# Designing a minibinder for a Mycobacteroides abscessus membrane protein

The target is a conserved membrane family protein from Mycobacteroides abscessus, possibly just one domain of it.

Target sequence: MSPKGAPKLPSFAPKHVVYMVFGESAGTGTLTYLDVDSRPHRVDFTTLPWTHEEVTTRTSMLANLMAQSTGDELGCRIIVNGEVRDEQVQSREQGSVACKVKSA

Starting binder, 93 residues: DDEIYDARVFVTYDDDDNRVELVERKPVRKRLIRREARRIARRTARRARRRGRRNFTVNILFDPPRGPLVLFMYEYDLDDNGVYKPTYRVAER

This is the structural model for those sequences.
């Protein structure tokens, strides 16, 4: 905790990156997200919403989330420390969405 | 070593609020994924360029029946001379 008005050596406060995939009539689908070590993970889903949090003390991470489903409304969202940094919605059948924050 | 990966190609349009499009899906032999990723990125970028895109990312996800996922990312940014010089990154699990 830094005092107000005076700069100090930075503390590495945790950064919370929340991935969300949502959609009313998603059916089944698959999504891929990057973890704090930039490793891709696949999740197969039959229900939404899906939420996942990555926590890091690094200065930045690449936040990348891609999804596709059988449904006709599919969305994604990336939230960094409570702030929505990207959000996309696709209304096409068998739609695909991607959300990305290059320096989260 | 002739394992077949399911390659899925997503274009993220950085110049259009990161809108995504799944543009290609194909089988690729494991030993060829690096070369095929480069070829996919080049032709995908050519298509995006013809459609007037200035900034976009080609994401090529290789999904094997077994083993780690591999993601190749080619970030294309149009410079002031009209040249794309992609930034390349590989991620694997």

The site lies mostly on the target's strands, where nonpolar L62, M66 and V97 are accompanied by basic R42, K100 and K102. All structures and binding changes here are computed, with nothing measured in the lab.

Each round changes the binder and compares it with the reference, the best design so far.

## Round 1: R93N

The binder's last residue, R93, rests against target P40 and H41. Against the reference, R93N likely wins on binding. N93 lies along target R39 and P40 and hydrogen-bonds to H41 and the P40 backbone. A neutral amide probably suits this basic stretch better than arginine. The change is kept.

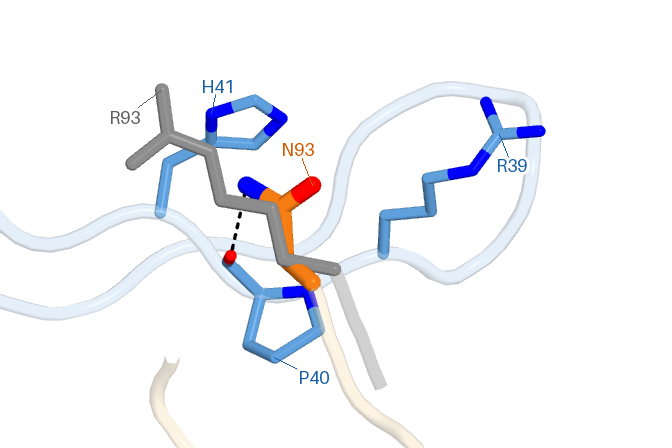
R93N beside target R39, P40 and H41, with the old side chain gray, the new one orange and target residues blue. Dashes in these pictures mark polar contacts in a single prediction; the text follows the consensus of the predictions, so the two can differ.

## Round 2: D63E

Binder D63, in strand 3, forms a salt bridge with target R42. D63E is predicted to strengthen binding and is carried forward. The bridge persists, while binder R8 settles against target Q68 and binder L22 against target S96. The longer acid may let the surfaces seat more closely.

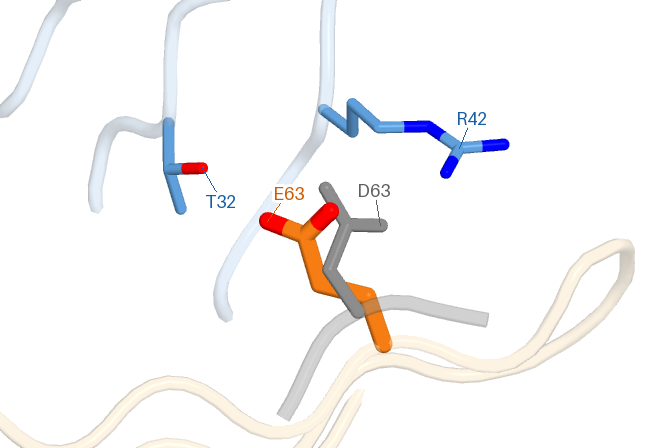
D63E with target T32 and R42.

## Round 3: N18G

Binder N18, in strand 2, leans on target Q88. Adding N18G should make binding about the same, so the reference stands. Glycine only grazes Q88, and binder L22 leaves target S96. Neither contact seems to contribute much here.

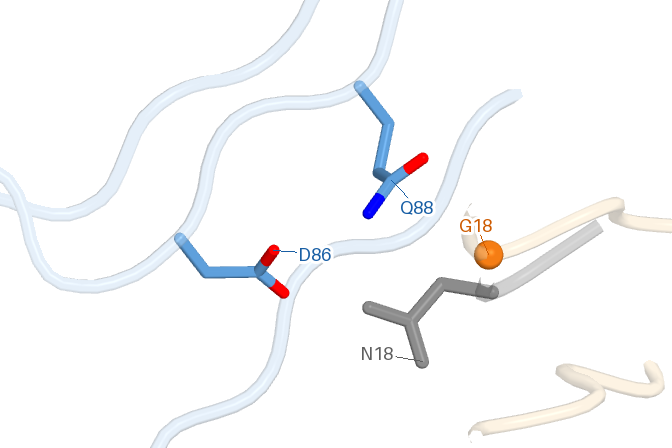
N18G with target D86 and Q88.

## Round 4: L71R

Binder L71, in strand 4, sits against target L34 and M66. Compared with the reference, L71R likely loses heavily and is dropped. The binder can no longer be placed reliably. A long, charged side chain probably fits poorly in this nonpolar spot.

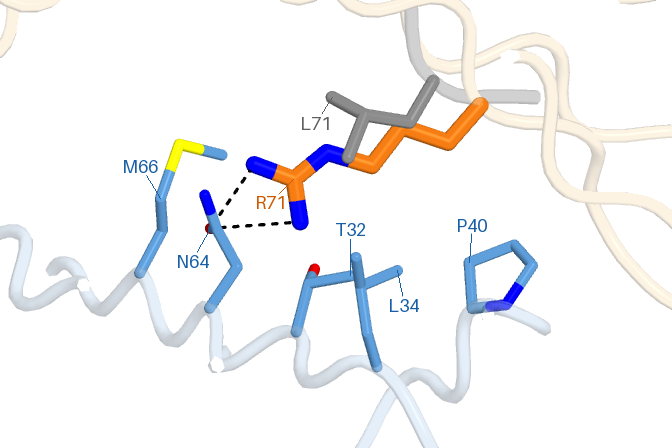
L71R with target T32, L34, P40, N64 and M66.

## Round 5: P64L and L71K

Binder P64, in strand 3, brushes target R42, and L71 contacts target L34 and M66. Together, P64L and L71K sharply weaken predicted binding and are discarded. The binding arrangement becomes uncertain. Lysine may repeat arginine's mismatch, though its effect cannot be separated from that of P64L.

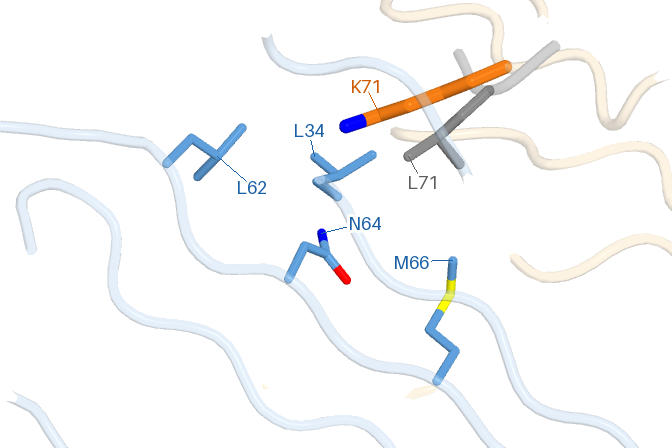
L71K with target L34, L62, N64 and M66.

## Round 6: R89L

Binder R89, in strand 5, lies against target L62. R89L should make binding weaker and is not kept. Leucine hardly reaches L62. Binder R8 and L22 lose contact with target Q68 and S96, and binder N59 loses its hydrogen bond to target N64. The cost may come from this wider loosening.

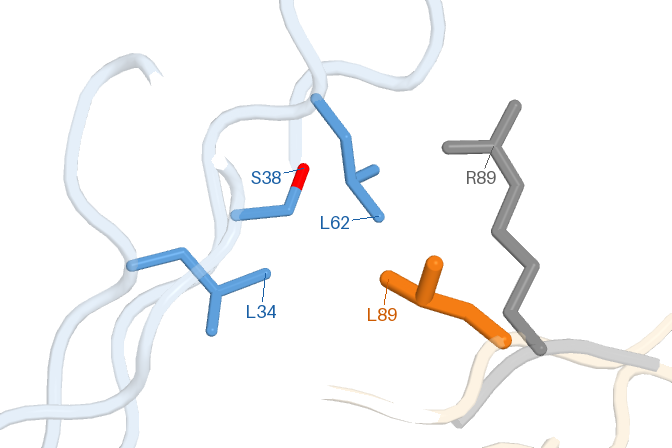
R89L with target L34, S38 and L62.

## Round 7: E63K and E75N

Binder E63 pairs with target R42, and E75, in strand 4, with target K100 and K102. Against the reference, E63K with E75N likely loses by a wide margin and is dropped. No dependable complex emerges. Removing both acids and setting a lysine near R42 plausibly spoils the charge match, but each change's share is unknown.

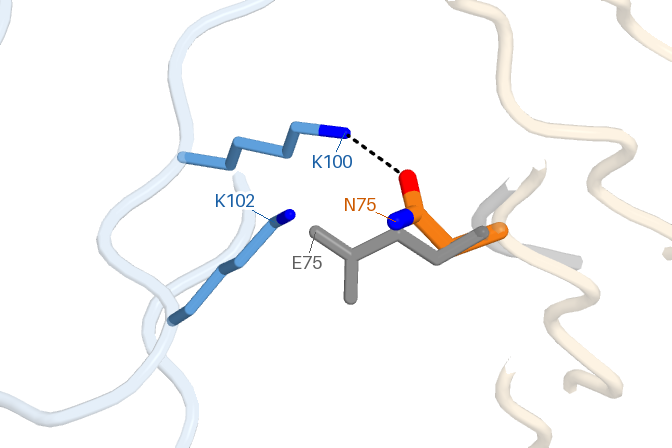
E75N with target K100 and K102.

## Round 8: E92L

Binder E92, in strand 5, has only glancing contact with target R39 and P40. E92L greatly weakens predicted binding and is discarded. The binder's position is no longer well defined. Such faint original contacts do not explain so large a loss.

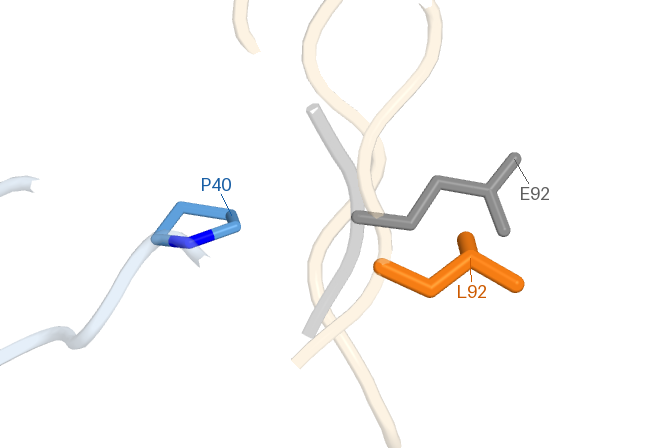
E92L with target P40.

## Round 9: A7V and R19K

Neither binder A7, in strand 1, nor R19, in strand 2, touches the target consistently. Adding A7V and R19K should make binding tighter, and both are kept. V7 stays clear of the target and K19 just reaches target Q88, which explains little. Valine favors strands and might steady the binder, but neither change is tested alone.

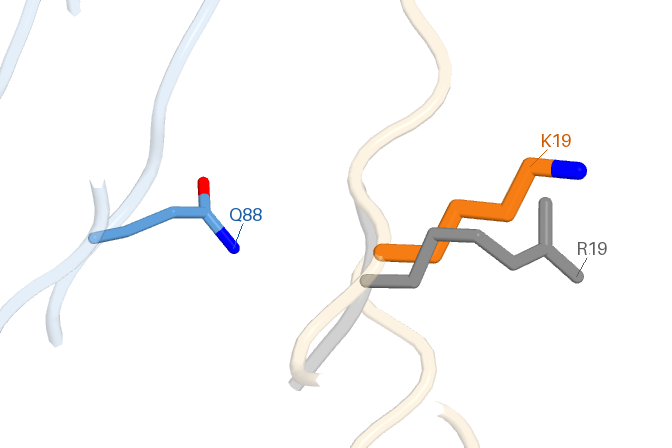
R19K with target Q88.

## Round 10: A91S

Binder A91, in strand 5, rests on target P40. Set against the reference, A91S likely loses and is dropped. S91 hydrogen-bonds to the backbone of target S38, and binder R89 also bonds to S38. These bonds apparently fail to repay the lost nonpolar contact, perhaps because polar groups must shed water to form them.

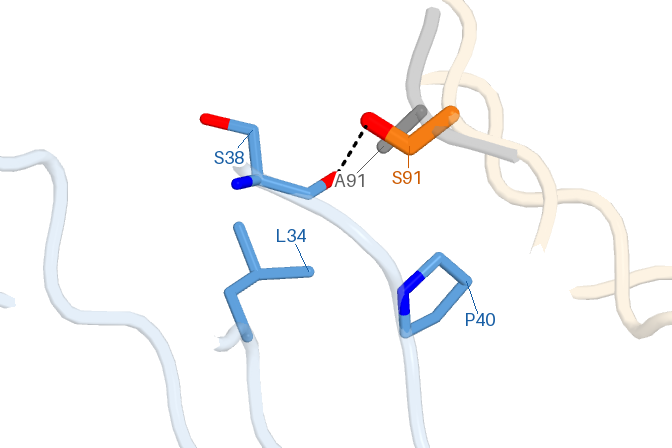
A91S with target L34, S38 and P40.

## Round 11: E63I

In the current reference, binder E63 only skims target R42. E63I weakens predicted binding severely and is not kept. Isoleucine also skims R42. Binder D14 gains a salt bridge to target K102 and binder N18 settles on target Q88, but binder R8 leaves target Q68 and binder E75 loses its bridge to target K100. An acid near R42 may help align the interface even when loosely paired.

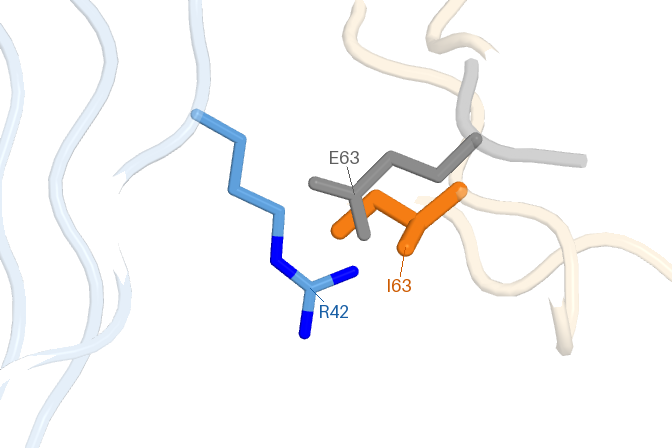
E63I with target R42.

## Round 12: N18G

Binder N18 now makes a backbone hydrogen bond with target Q88. On this reference, N18G should make binding tighter, and it is carried forward. G18 keeps only faint contact with Q88, while binder D14 gains a salt bridge to target K100. Glycine may ease the nearby turn. The tie in round 3 suggests that any benefit depends on the surrounding sequence, which now includes V7 and K19.

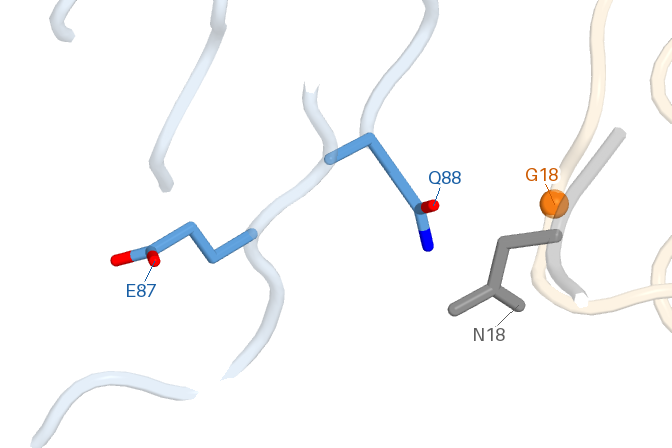
N18G with target E87 and Q88.

## Round 13: N81D

Binder N81 sits in a loop with no lasting target contact. Against the reference, N81D likely ties and is not adopted. D81 also stays clear, so its charge is probably too remote to matter.

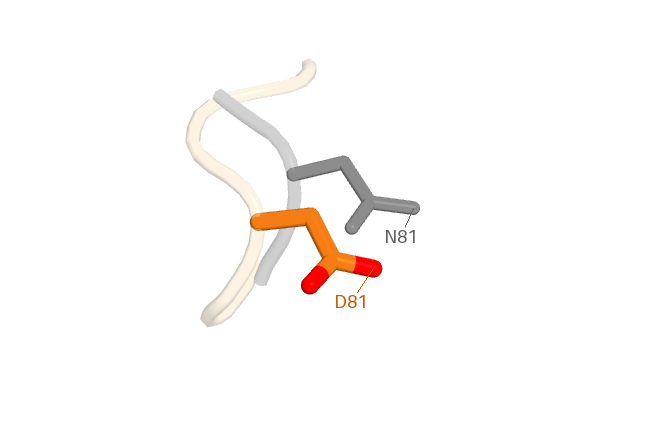
N81D, with no target residue near enough to draw.

## Round 14: F10E and L69N

Binder F10, in strand 1, covers target M66 and S96, while L69, in strand 4, lies along target P40, H41 and R42. F10E with L69N drastically weakens predicted binding and is discarded. The docking becomes unreliable. Replacing both nonpolar side chains with polar ones probably strips away important packing, though either change could dominate.

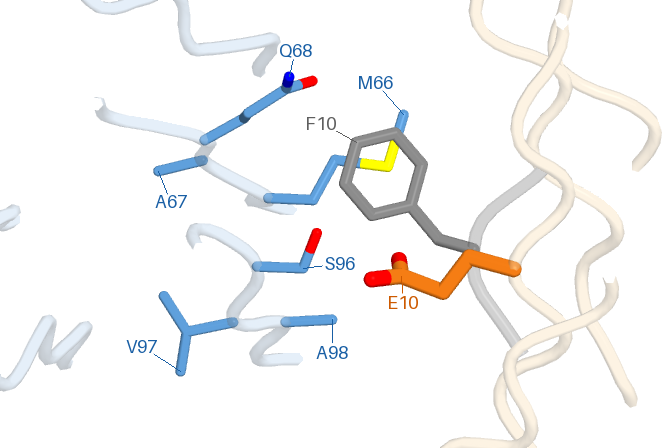
F10E with target M66, A67, Q68, S96, V97 and A98.

## Round 15: R8M and R89W

Binder R8, in strand 1, lies against and hydrogen-bonds to target Q68, but sits near the like charge of target R42. Binder R89 is just within reach of target L62. Adding R8M and R89W should leave binding about the same, so neither is kept. M8 has no lasting contact, W89 rests on target L62 and K102, and binder E63 closes on target R42. Binder D14 loses its bridge to target K100. Gains and losses may cancel.

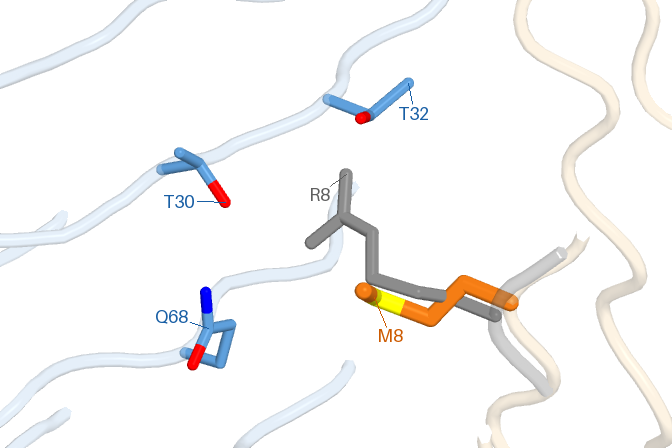
R8M with target T30, T32 and Q68.

## Round 16: R89Y and E92R

Binder R89 lightly touches target L62, as E92 does target S38, R39 and P40. Against the reference, R89Y with E92R likely wins, and both are kept. Y89 grazes target L62 and K102, R92 keeps the same faint contacts, and binder D14 loses its bridge to target K100. The contacts explain little, and neither change can be credited alone. Position 92 evidently need not be acidic, so round 8 may reflect a preference for polar side chains there.

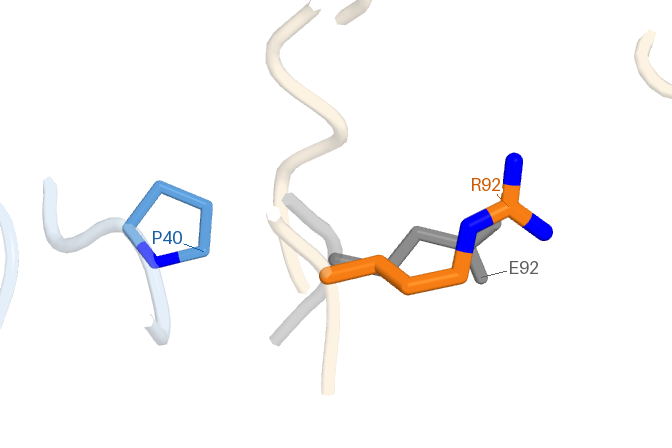
E92R with target P40.

## Round 17: P64S and D77E

Binder P64 and D77, in strands 3 and 4, have no persistent target contact. P64S with D77E is predicted to strengthen binding, and both are carried forward. The new residues also stay off the target, although binder N93 gains contact with target P40. Any benefit is probably indirect, perhaps through the shape of the strands, and cannot be assigned to one change.

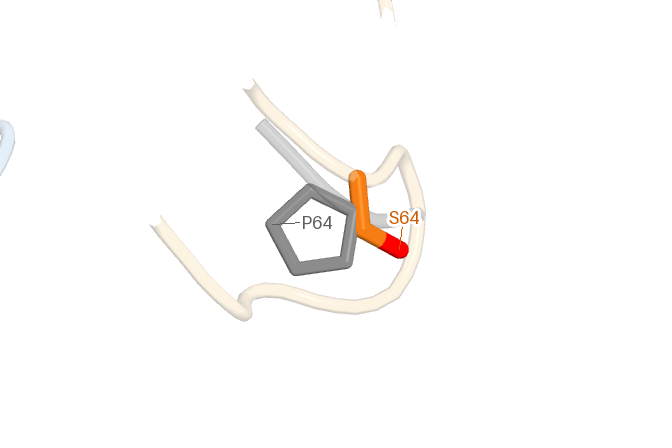
P64S, with no target residue near enough to draw.

## Round 18: L71F

Binder L71 still nestles against target L34 and M66. L71F should make binding much weaker and is dropped. F71 keeps both neighbors and adds target P40, so lost contact is not the explanation. Taken with the arginine and lysine variants, this suggests a spot that needs leucine's size and shape as well as its nonpolar character.

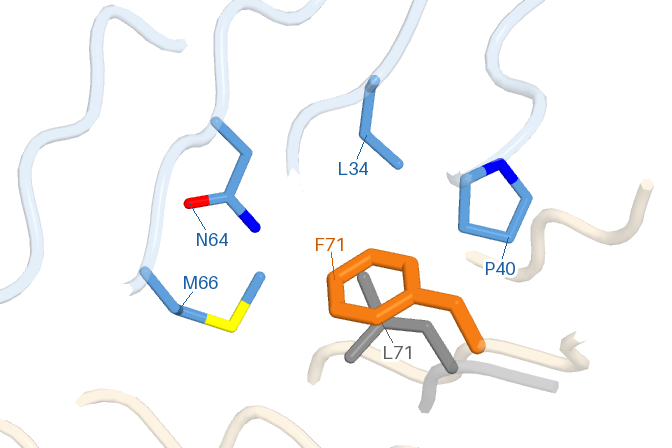
L71F with target L34, P40, N64 and M66.

## The resulting design

The best design comes from round 17 and carries A7V, N18G, R19K, D63E, P64S, D77E, R89Y, E92R and R93N. It is predicted to bind far better than the start, with a confidently modelled interface.

Final sequence: DDEIYDVRVFVTYDDDDGKVELVERKPVRKRLIRREARRIARRTARRARRRGRRNFTVNILFESPRGPLVLFMYEYELDDNGVYKPTYYVARN

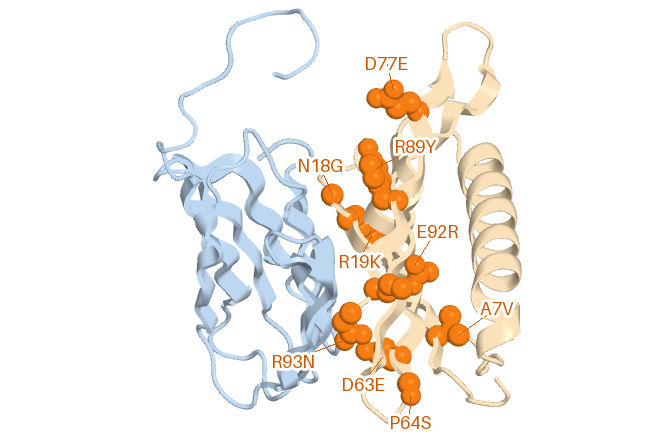
The final complex, with the target pale blue, the binder pale orange and side chains that differ from the start as orange spheres.

## What this target wants

The predictions favor a nonpolar center, with binder L71 on target L34 and M66, binder F10 on target M66 and S96, and binder L69 along target P40 to R42. Binder V20, L22, L61 and M73 extend this packing, though they are never varied.

Around that center, they favor acids facing the target's basic residues: glutamate at binder 63 for R42, and probably at 75 for K100 and K102. Binder R8, T57 and N59 supply hydrogen bonds to target Q68, K100 and N64. Near target P40, alanine is preferred to serine at binder 91, and asparagine to arginine at 93.

The predictions argue against charged or aromatic replacements at binder 71, losing the acid at 63, making 10 and 69 polar together, and leucine at 89 or 92. Extra contacts alone are a poor guide, since S91 and F71 both add them and still lower predicted binding.